Minibinder variants against a Lachnospiraceae DUF3837 domain-containing protein

Target sequence: MVMVYELYLDAVKTKVTRFERASRLINGKELACAVGMAYGQAGLPEPKPELGMEVEEFQQRSLETLKERALPEGKLLDAIREYSRRDEQMDEDMLAVLKLGYESGRQ

Starting binder: SGDFFLKVVLNQIGSEEMREQLKRVAEEVKKGNAEEAIANLDPELLSGLSKSELEAVYIFLVYVIKEQMDSKEEKKEAVDVVFDKLEEVVEERQ

In silico complex, binder last:
Amino acid sequence: MVMVYELYLDAVKTKVTRFERASRLINGKELACAVGMAYGQAGLPEPKPELGMEVEEFQQRSLETLKERALPEGKLLDAIREYSRRDEQMDEDMLAVLKLGYESGRQ
Amino acid sequence: SGDFFLKVVLNQIGSEEMREQLKRVAEEVKKGNAEEAIANLDPELLSGLSKSELEAVYIFLVYVIKEQMDSKEEKKEAVDVVFDKLEEVVEERQ
């Protein structure tokens, strides 16, 4: 498992615990999933943020769009609003999870 | 309040039996039995998973630990058990 081993090596190199590193990677995925699902439920086109976009910018743009559409499930909006991490950029893993959330929300 | 995320993650796993084991682990984490529950995951079910499914298992377990446990030290220990369990599966594939 390349991802598990890479997380271990990365934690050793950066002097952070496996838990702290894993938690950072998962928090962004949760946001991406929530935005994707909200767009899917709202019937909007799938969001296509660029790689390297600031996650905070993606979050704020998404909230603006979703407020106009009266999002059908309040828990998703709450999850999106409550994301508070800074200094993160959209990466390939977050884009993949965004798509999974979108497909789930369309169902 | 992460039920939507865990549902999406679980849906990446084709094995119904594996999904049920993960749901039981989530309940055991709430009871304070995280390390034992994770260690007891069925290695044959784990060995049958694709790389992407193993990643989904990893995400599920770490998310549950992060959201449902209170003690930072206990979270660190539980995540170490997750890594050790998944490393066993990877080594068996080698």

The site is mostly helical. Binder helix 1 sets F4 into a hydrophobic patch of target C33, A34, M37, L76 and A79, while binder F5 and V8 also cover target C33. Binder helix 5 runs from target M1 across A22 and I26, with binder Y63 hydrogen-bonding to target E30. Binder helix 6 meets target T17, R18, F19 and E20, where an aromatic ring sits among polar and charged side chains.

All structures and outcomes here are computed predictions, and none has been tested by experiment. Each variant is made from the template, the best design so far, which at first is the 94-residue starting binder. Swaps always refer to binder positions.

1. F5Y/E55I/K66R/K76H makes the modelled interaction much weaker. The variant has no reliable placement, so only the old contacts can be read. Binder F5 lies against target I26, K29, E30 and C33, binder E55 against target M1 and M3, and binder K76 against target T17, while binder K66 hydrogen-bonds to target N27. No single swap can be blamed.

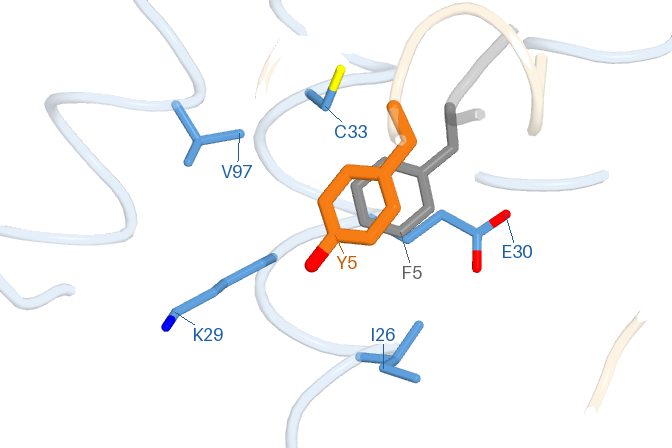
F5Y beside target I26, K29, E30, C33 and V97, with the old side chain gray, the new one orange and target residues blue. The close-ups each come from a single predicted structure, whose polar contacts are dashed; the text goes by what most predictions agree on, which may be fewer bonds.

2. With F4L, the modelled interaction gets weaker. The phenylalanine spans target C33, A34, M37, L76 and A79, whereas leucine reaches only M37. Both are hydrophobic, so this patch probably needs the breadth of the ring as well. The template keeps F4.

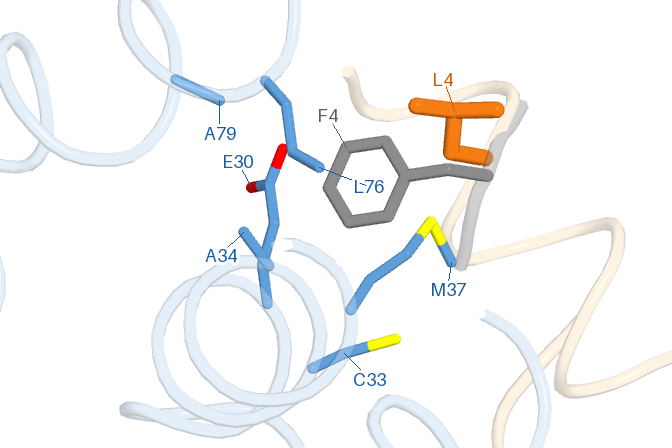
F4L among target C33, A34, M37, L76 and A79.

3. S1N/F4I/Q12L/V62L gives a much weaker modelled interaction, with no dependable pose. Binder S1 has no steady contact to lose, but Q12 rests on target L100 and binder V62 on target A22 and I26. Losing the F4 ring plausibly contributes, given variant 2, although it is not isolated here.

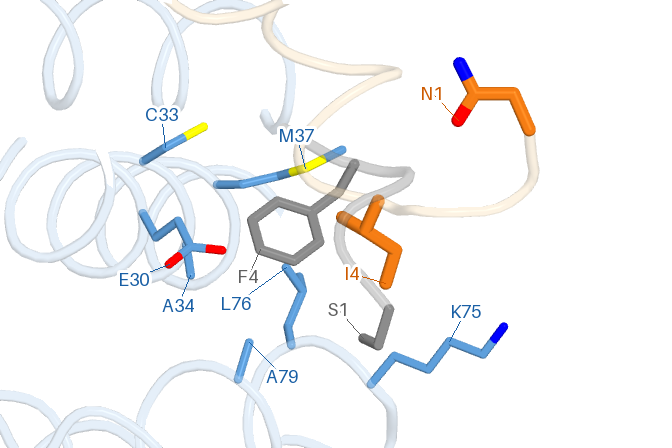
F4I and S1N with target C33, M37, K75, L76 and A79.

4. Q12Y weakens the modelled interaction. Tyrosine keeps the glutamine's contact with target L100 and adds target M1, while binder E55 loses target M3. The larger side chain may disturb the fit around the target's N-terminus, so an added contact need not be a gain.

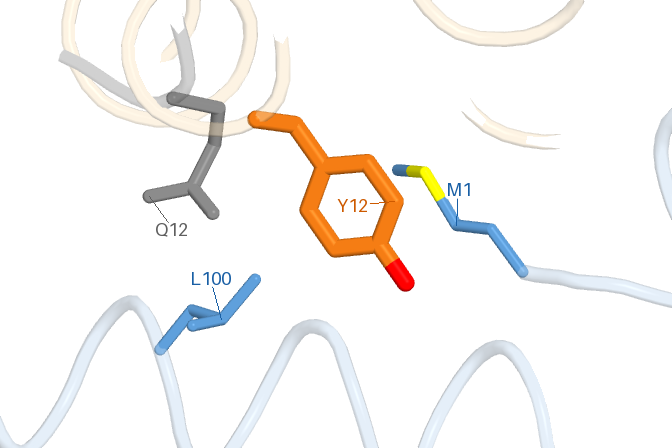
Q12Y with target M1 and L100.

5. For F5Y/K76N, the modelled interaction is weaker. Binder Y5 keeps the phenylalanine's contacts and adds target V97, and binder N76 adds a hydrogen bond to target T17. However, binder F4 leaves target C33 and A34 and touches target K75. That displacement may outweigh the gains, though either swap could cause it. The starting binder remains the template.

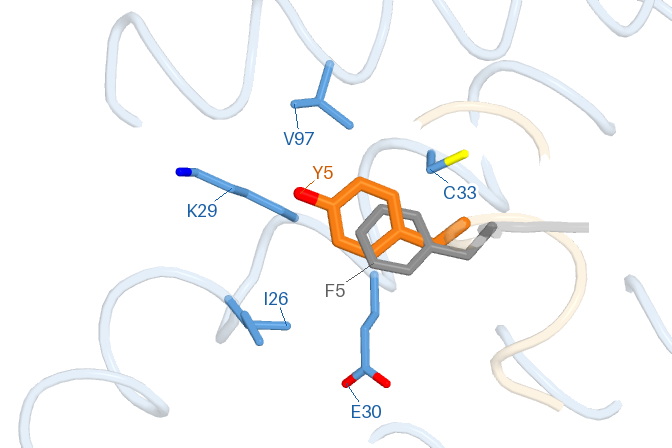
F5Y against target I26, K29, E30, C33 and V97.

6. N40K/V79S makes the modelled interaction stronger. Position 40 has no steady target contact before or after. Binder V79 touches target R18 and F19, while serine touches only F19, and binder F83 trades target Y8 for F19. A smaller residue at 79 may let the two rings meet, but the swaps are not tested separately. Both enter the template.

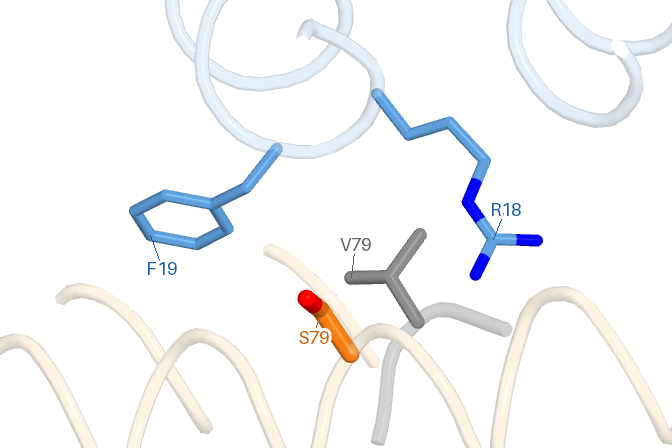
V79S next to target R18 and F19.

7. With K7N/Y58A, the modelled interaction becomes much weaker, and the binder cannot be placed with confidence. In the template, binder K7 makes no lasting contact and Y58 rests on target A22. Removing most of that side chain is the likelier cause, though this is an inference.

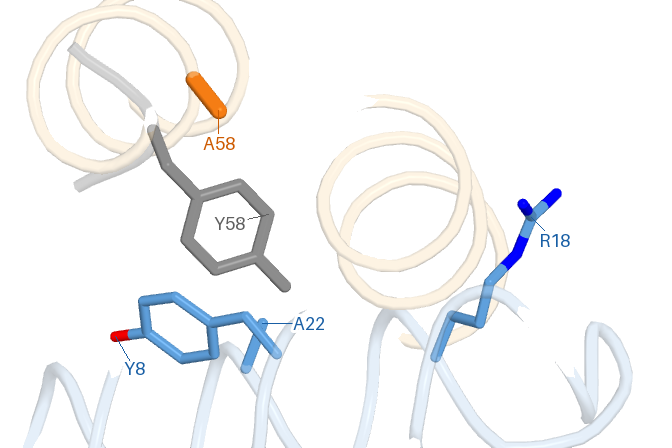
Y58A laid onto the template's pose, with target Y8, R18 and A22.

8. K76D strengthens the modelled interaction. The lysine has no steady contact in this template, whereas aspartate sits against target T17 and hydrogen-bonds to it. Binder K72 gains a salt bridge to target E20, although binder K66 loses its hydrogen bond to target N27 and binder F83 leaves target F19. A short acceptor seems to suit T17, which also bonds to the asparagine of variant 5, where a second swap obscures the effect. D76 is carried forward.

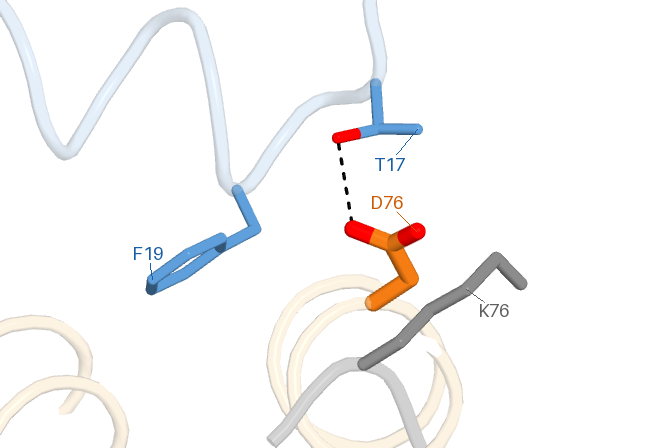
K76D with target T17 and F19.

9. S1E/K66L/S79Y/L86V leaves the modelled interaction much weaker and the pose undetermined. Binder K66 and S79 both touch target F19 in the template, binder L86 touches target V4, and binder S1 only grazes target K75. A tyrosine at 79 could crowd F19, but its effect cannot be separated from the others.

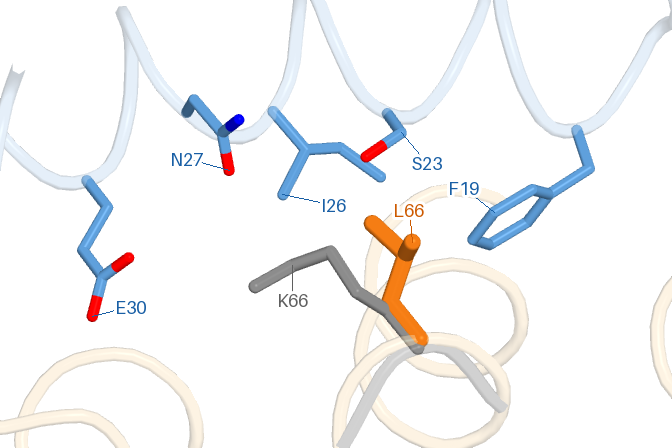
K66L laid onto the template's pose, near target F19, S23, I26 and N27.

10. After D3E, the modelled interaction is much weaker. Aspartate has no steady target contact, and glutamate only brushes target K75. Binder F5 gains target I26, but binder F4 loses target E30, C33 and A34. The contacts at position 3 do not explain so large a drop, and the cost probably comes from unseating its neighbour.

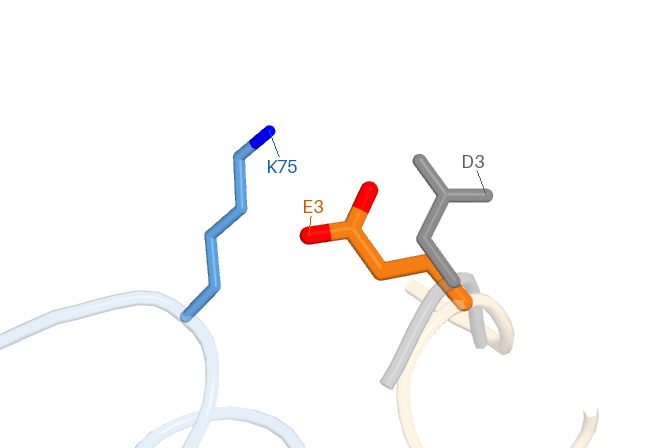
D3E beside target K75.

11. Q12V/K75I/F83L/D84A greatly weakens the modelled interaction, and no trustworthy pose emerges. In the template, binder Q12 meets target L100, binder K75 meets target F19, and binder F83 lies against target V4, Y8 and R18. Binder D84 forms a salt bridge with that arginine. Taking both a ring and a countercharge from R18 may account for part of the loss.

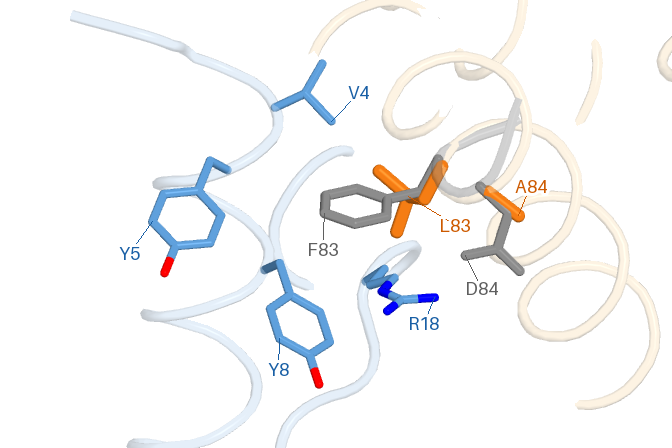
F83L and D84A laid onto the template's pose, with target V4, Y5, Y8 and R18.

12. Y58G/K72L yields a weaker modelled interaction, and the pose shifts. Binder Y58 covers target M3, V4, L7 and A22, whereas glycine only grazes target L25. Leucine at 72 finds target K15 and F19 but cannot keep the salt bridge to target E20. A new bridge from binder D76 to target R18 apparently does not make up for these losses.

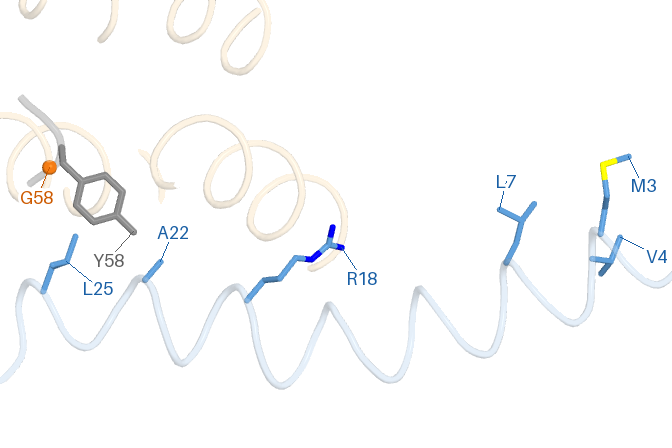
Y58G with target M3, V4, L7, A22 and L25.

13. With V8I/K66A/D76E/S79V, the modelled interaction gets much weaker, leaving no reliable pose. Binder V8 touches target C33 and L100 in the template. The other swaps alter the binder's hold on target T17 and F19: they trim K66, lengthen the acid at 76 and restore valine at 79. That cluster is a plausible cause, but no swap is isolated.

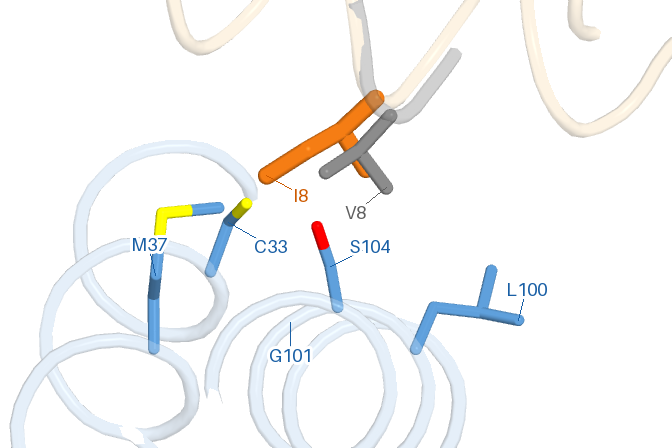
V8I laid onto the template's pose, among target C33, M37, L100 and S104.

14. Y63R/K66L/K75N/F83L makes the modelled interaction much weaker and moves the pose. Arginine at 63 forms a salt bridge with target E30 but gives up the tyrosine's packing against target I26 and E30. Binder L66 keeps target F19 and adds A22, binder N75 loses F19, and binder L83 retains only target R18. The new charge pair seems a poor exchange for the packing lost across these positions.

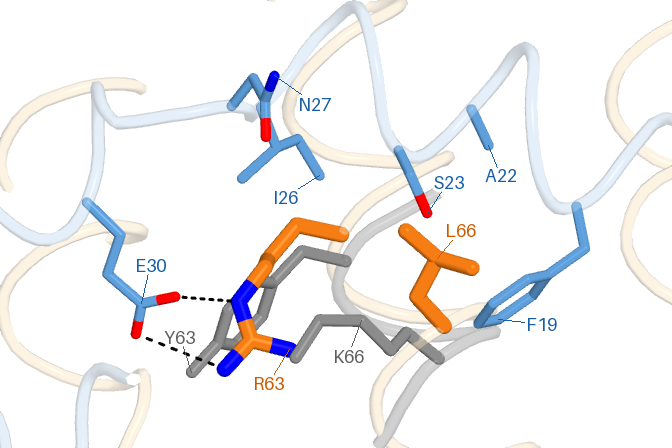
K66L and Y63R with target F19, A22, I26, N27 and E30.

15. For K7N/V8I/P43K/Y58M, the modelled interaction gets stronger. Positions 7 and 43 have no steady target contact in either form. Isoleucine at 8 keeps target C33 and L100 and also reaches M37. Methionine at 58 keeps only target M3, while binder F83 gains target F19 and A22. Fuller packing at 8 or a resettled F83 could explain the gain, but no swap earns sole credit. All four join the template, including K7N and V8I, which previously appear in losing combinations.

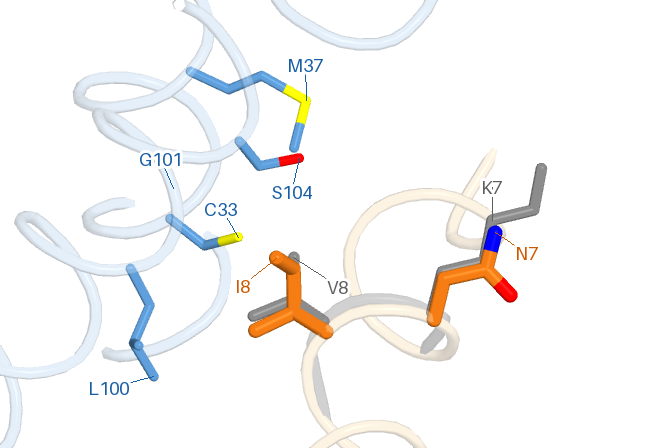
V8I and K7N with target C33, M37, L100 and S104.

16. F4V/V62P produces a much weaker modelled interaction with no credible placement. Valine is probably too short for the target patch from C33 to A79 that binder F4 covers. Binder V62 lies on target F19 and I26, and a proline there, lacking a backbone NH, may distort helix 5. Either swap could be enough.

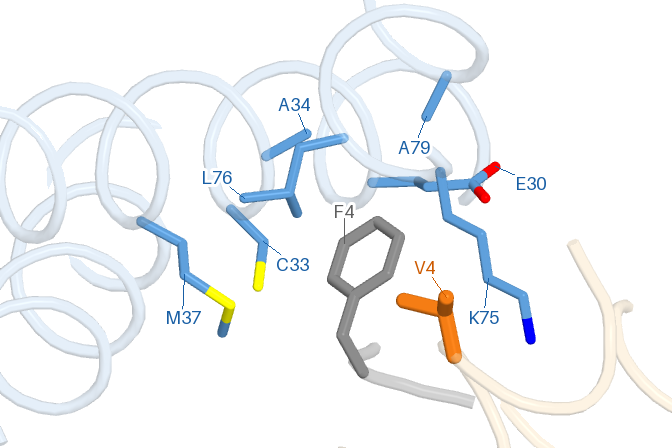
F4V laid onto the template's pose, with target C33, A34, M37, L76 and A79.

17. K75F weakens the modelled interaction sharply. Phenylalanine touches target F19 just as the lysine does, but binder K66 loses F19 and binder D76 loses both its packing and its hydrogen bond with target T17. The rigid ring may displace neighbours that a flexible lysine accommodates.

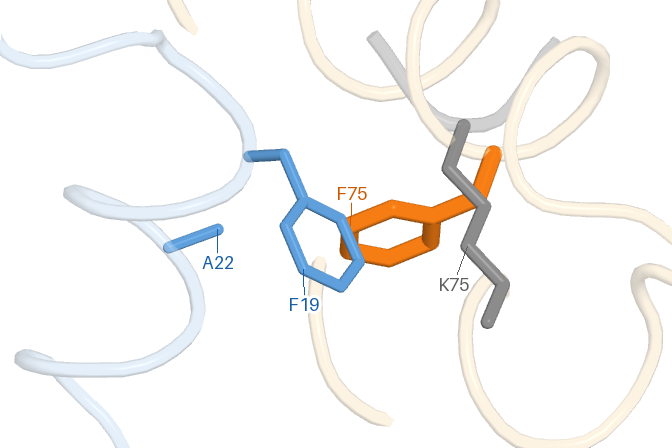
K75F near target F19 and A22.

18. With F83D, the modelled interaction is far weaker, and no pose can be trusted. Binder F83 sits among target L7, R18, F19 and A22. Although aspartate could in principle pair with R18, it removes the ring and puts a charge in largely nonpolar surroundings, which likely explains the result.

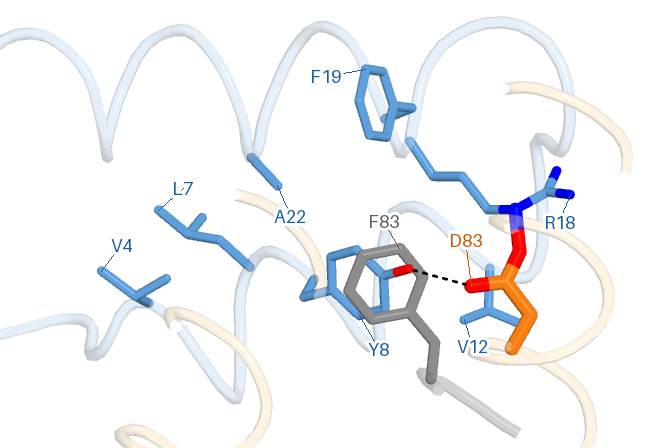
F83D among target L7, Y8, R18, F19 and A22.

19. F4Y/I8V/Y63H/E87S makes the modelled interaction much weaker, without a dependable pose. The swaps add a hydroxyl to binder F4 in its hydrophobic patch, shorten binder I8 beside target M37, replace the tyrosine bonded to target E30, and remove a salt bridge to target R18. Their separate costs are unknown, and the template is unchanged.

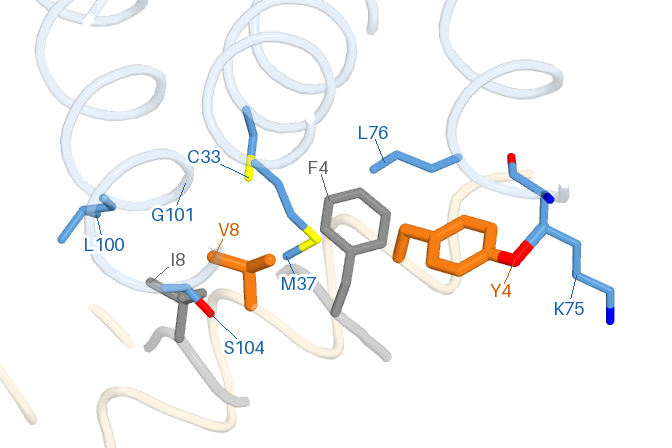
F4Y and I8V with target C33, M37, L76 and L100.

The best design is variant 15, which carries K7N/V8I/N40K/P43K/Y58M/K76D/V79S relative to the start. Its modelled interaction is much stronger than the starting binder's, and its interface is predicted with confidence.

Final binder: SGDFFLNIVLNQIGSEEMREQLKRVAEEVKKGNAEEAIAKLDKELLSGLSKSELEAVMIFLVYVIKEQMDSKEEKDEASDVVFDKLEEVVEERQ

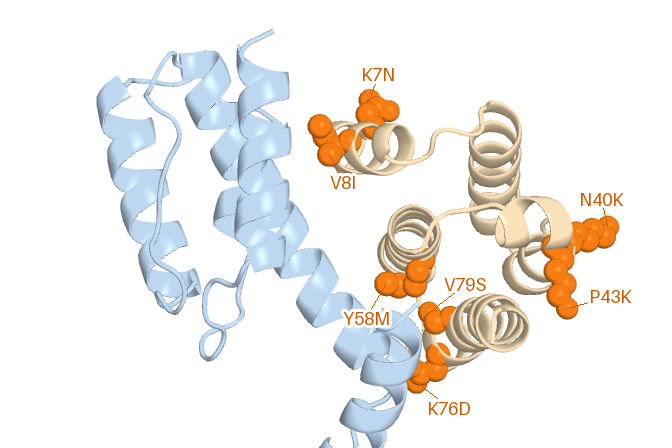
The whole final complex, with the target pale blue, the binder pale orange and side chains that differ from the start as orange spheres.

On binder helix 1, the predictions favor broad hydrophobic coverage of target C33 and its surroundings. Position 4 prefers phenylalanine, with even leucine falling short. Binder F5 covers target K29, E30 and C33, and isoleucine at 8 reaches target M37 and L100, though its benefit is not isolated.

On helix 5, the favored design has binder I59, V62 and Y63 around target I26, with hydrogen bonds from binder Y63 to target E30 and from binder K66 to target N27. Position 58 need not be aromatic, since methionine is accepted, but the variants with alanine or glycine there fare worse.

On helix 6, the predictions favor phenylalanine at 83, lysine at 75 and aspartate at 76, the last bonded to target T17. A small serine at 79 fits beside target F19. Complementary charges complete this face, with binder D80, D84 and E87 pairing with target R18 and binder K72 with target E20.

The predictions argue against shrinking binder F4, putting an acid at 83, adding an aromatic ring at 12 or 75, or lengthening binder D3. A new contact appears to be worth little if it unseats binder F4 or disturbs the side chains gathered around target T17 and F19.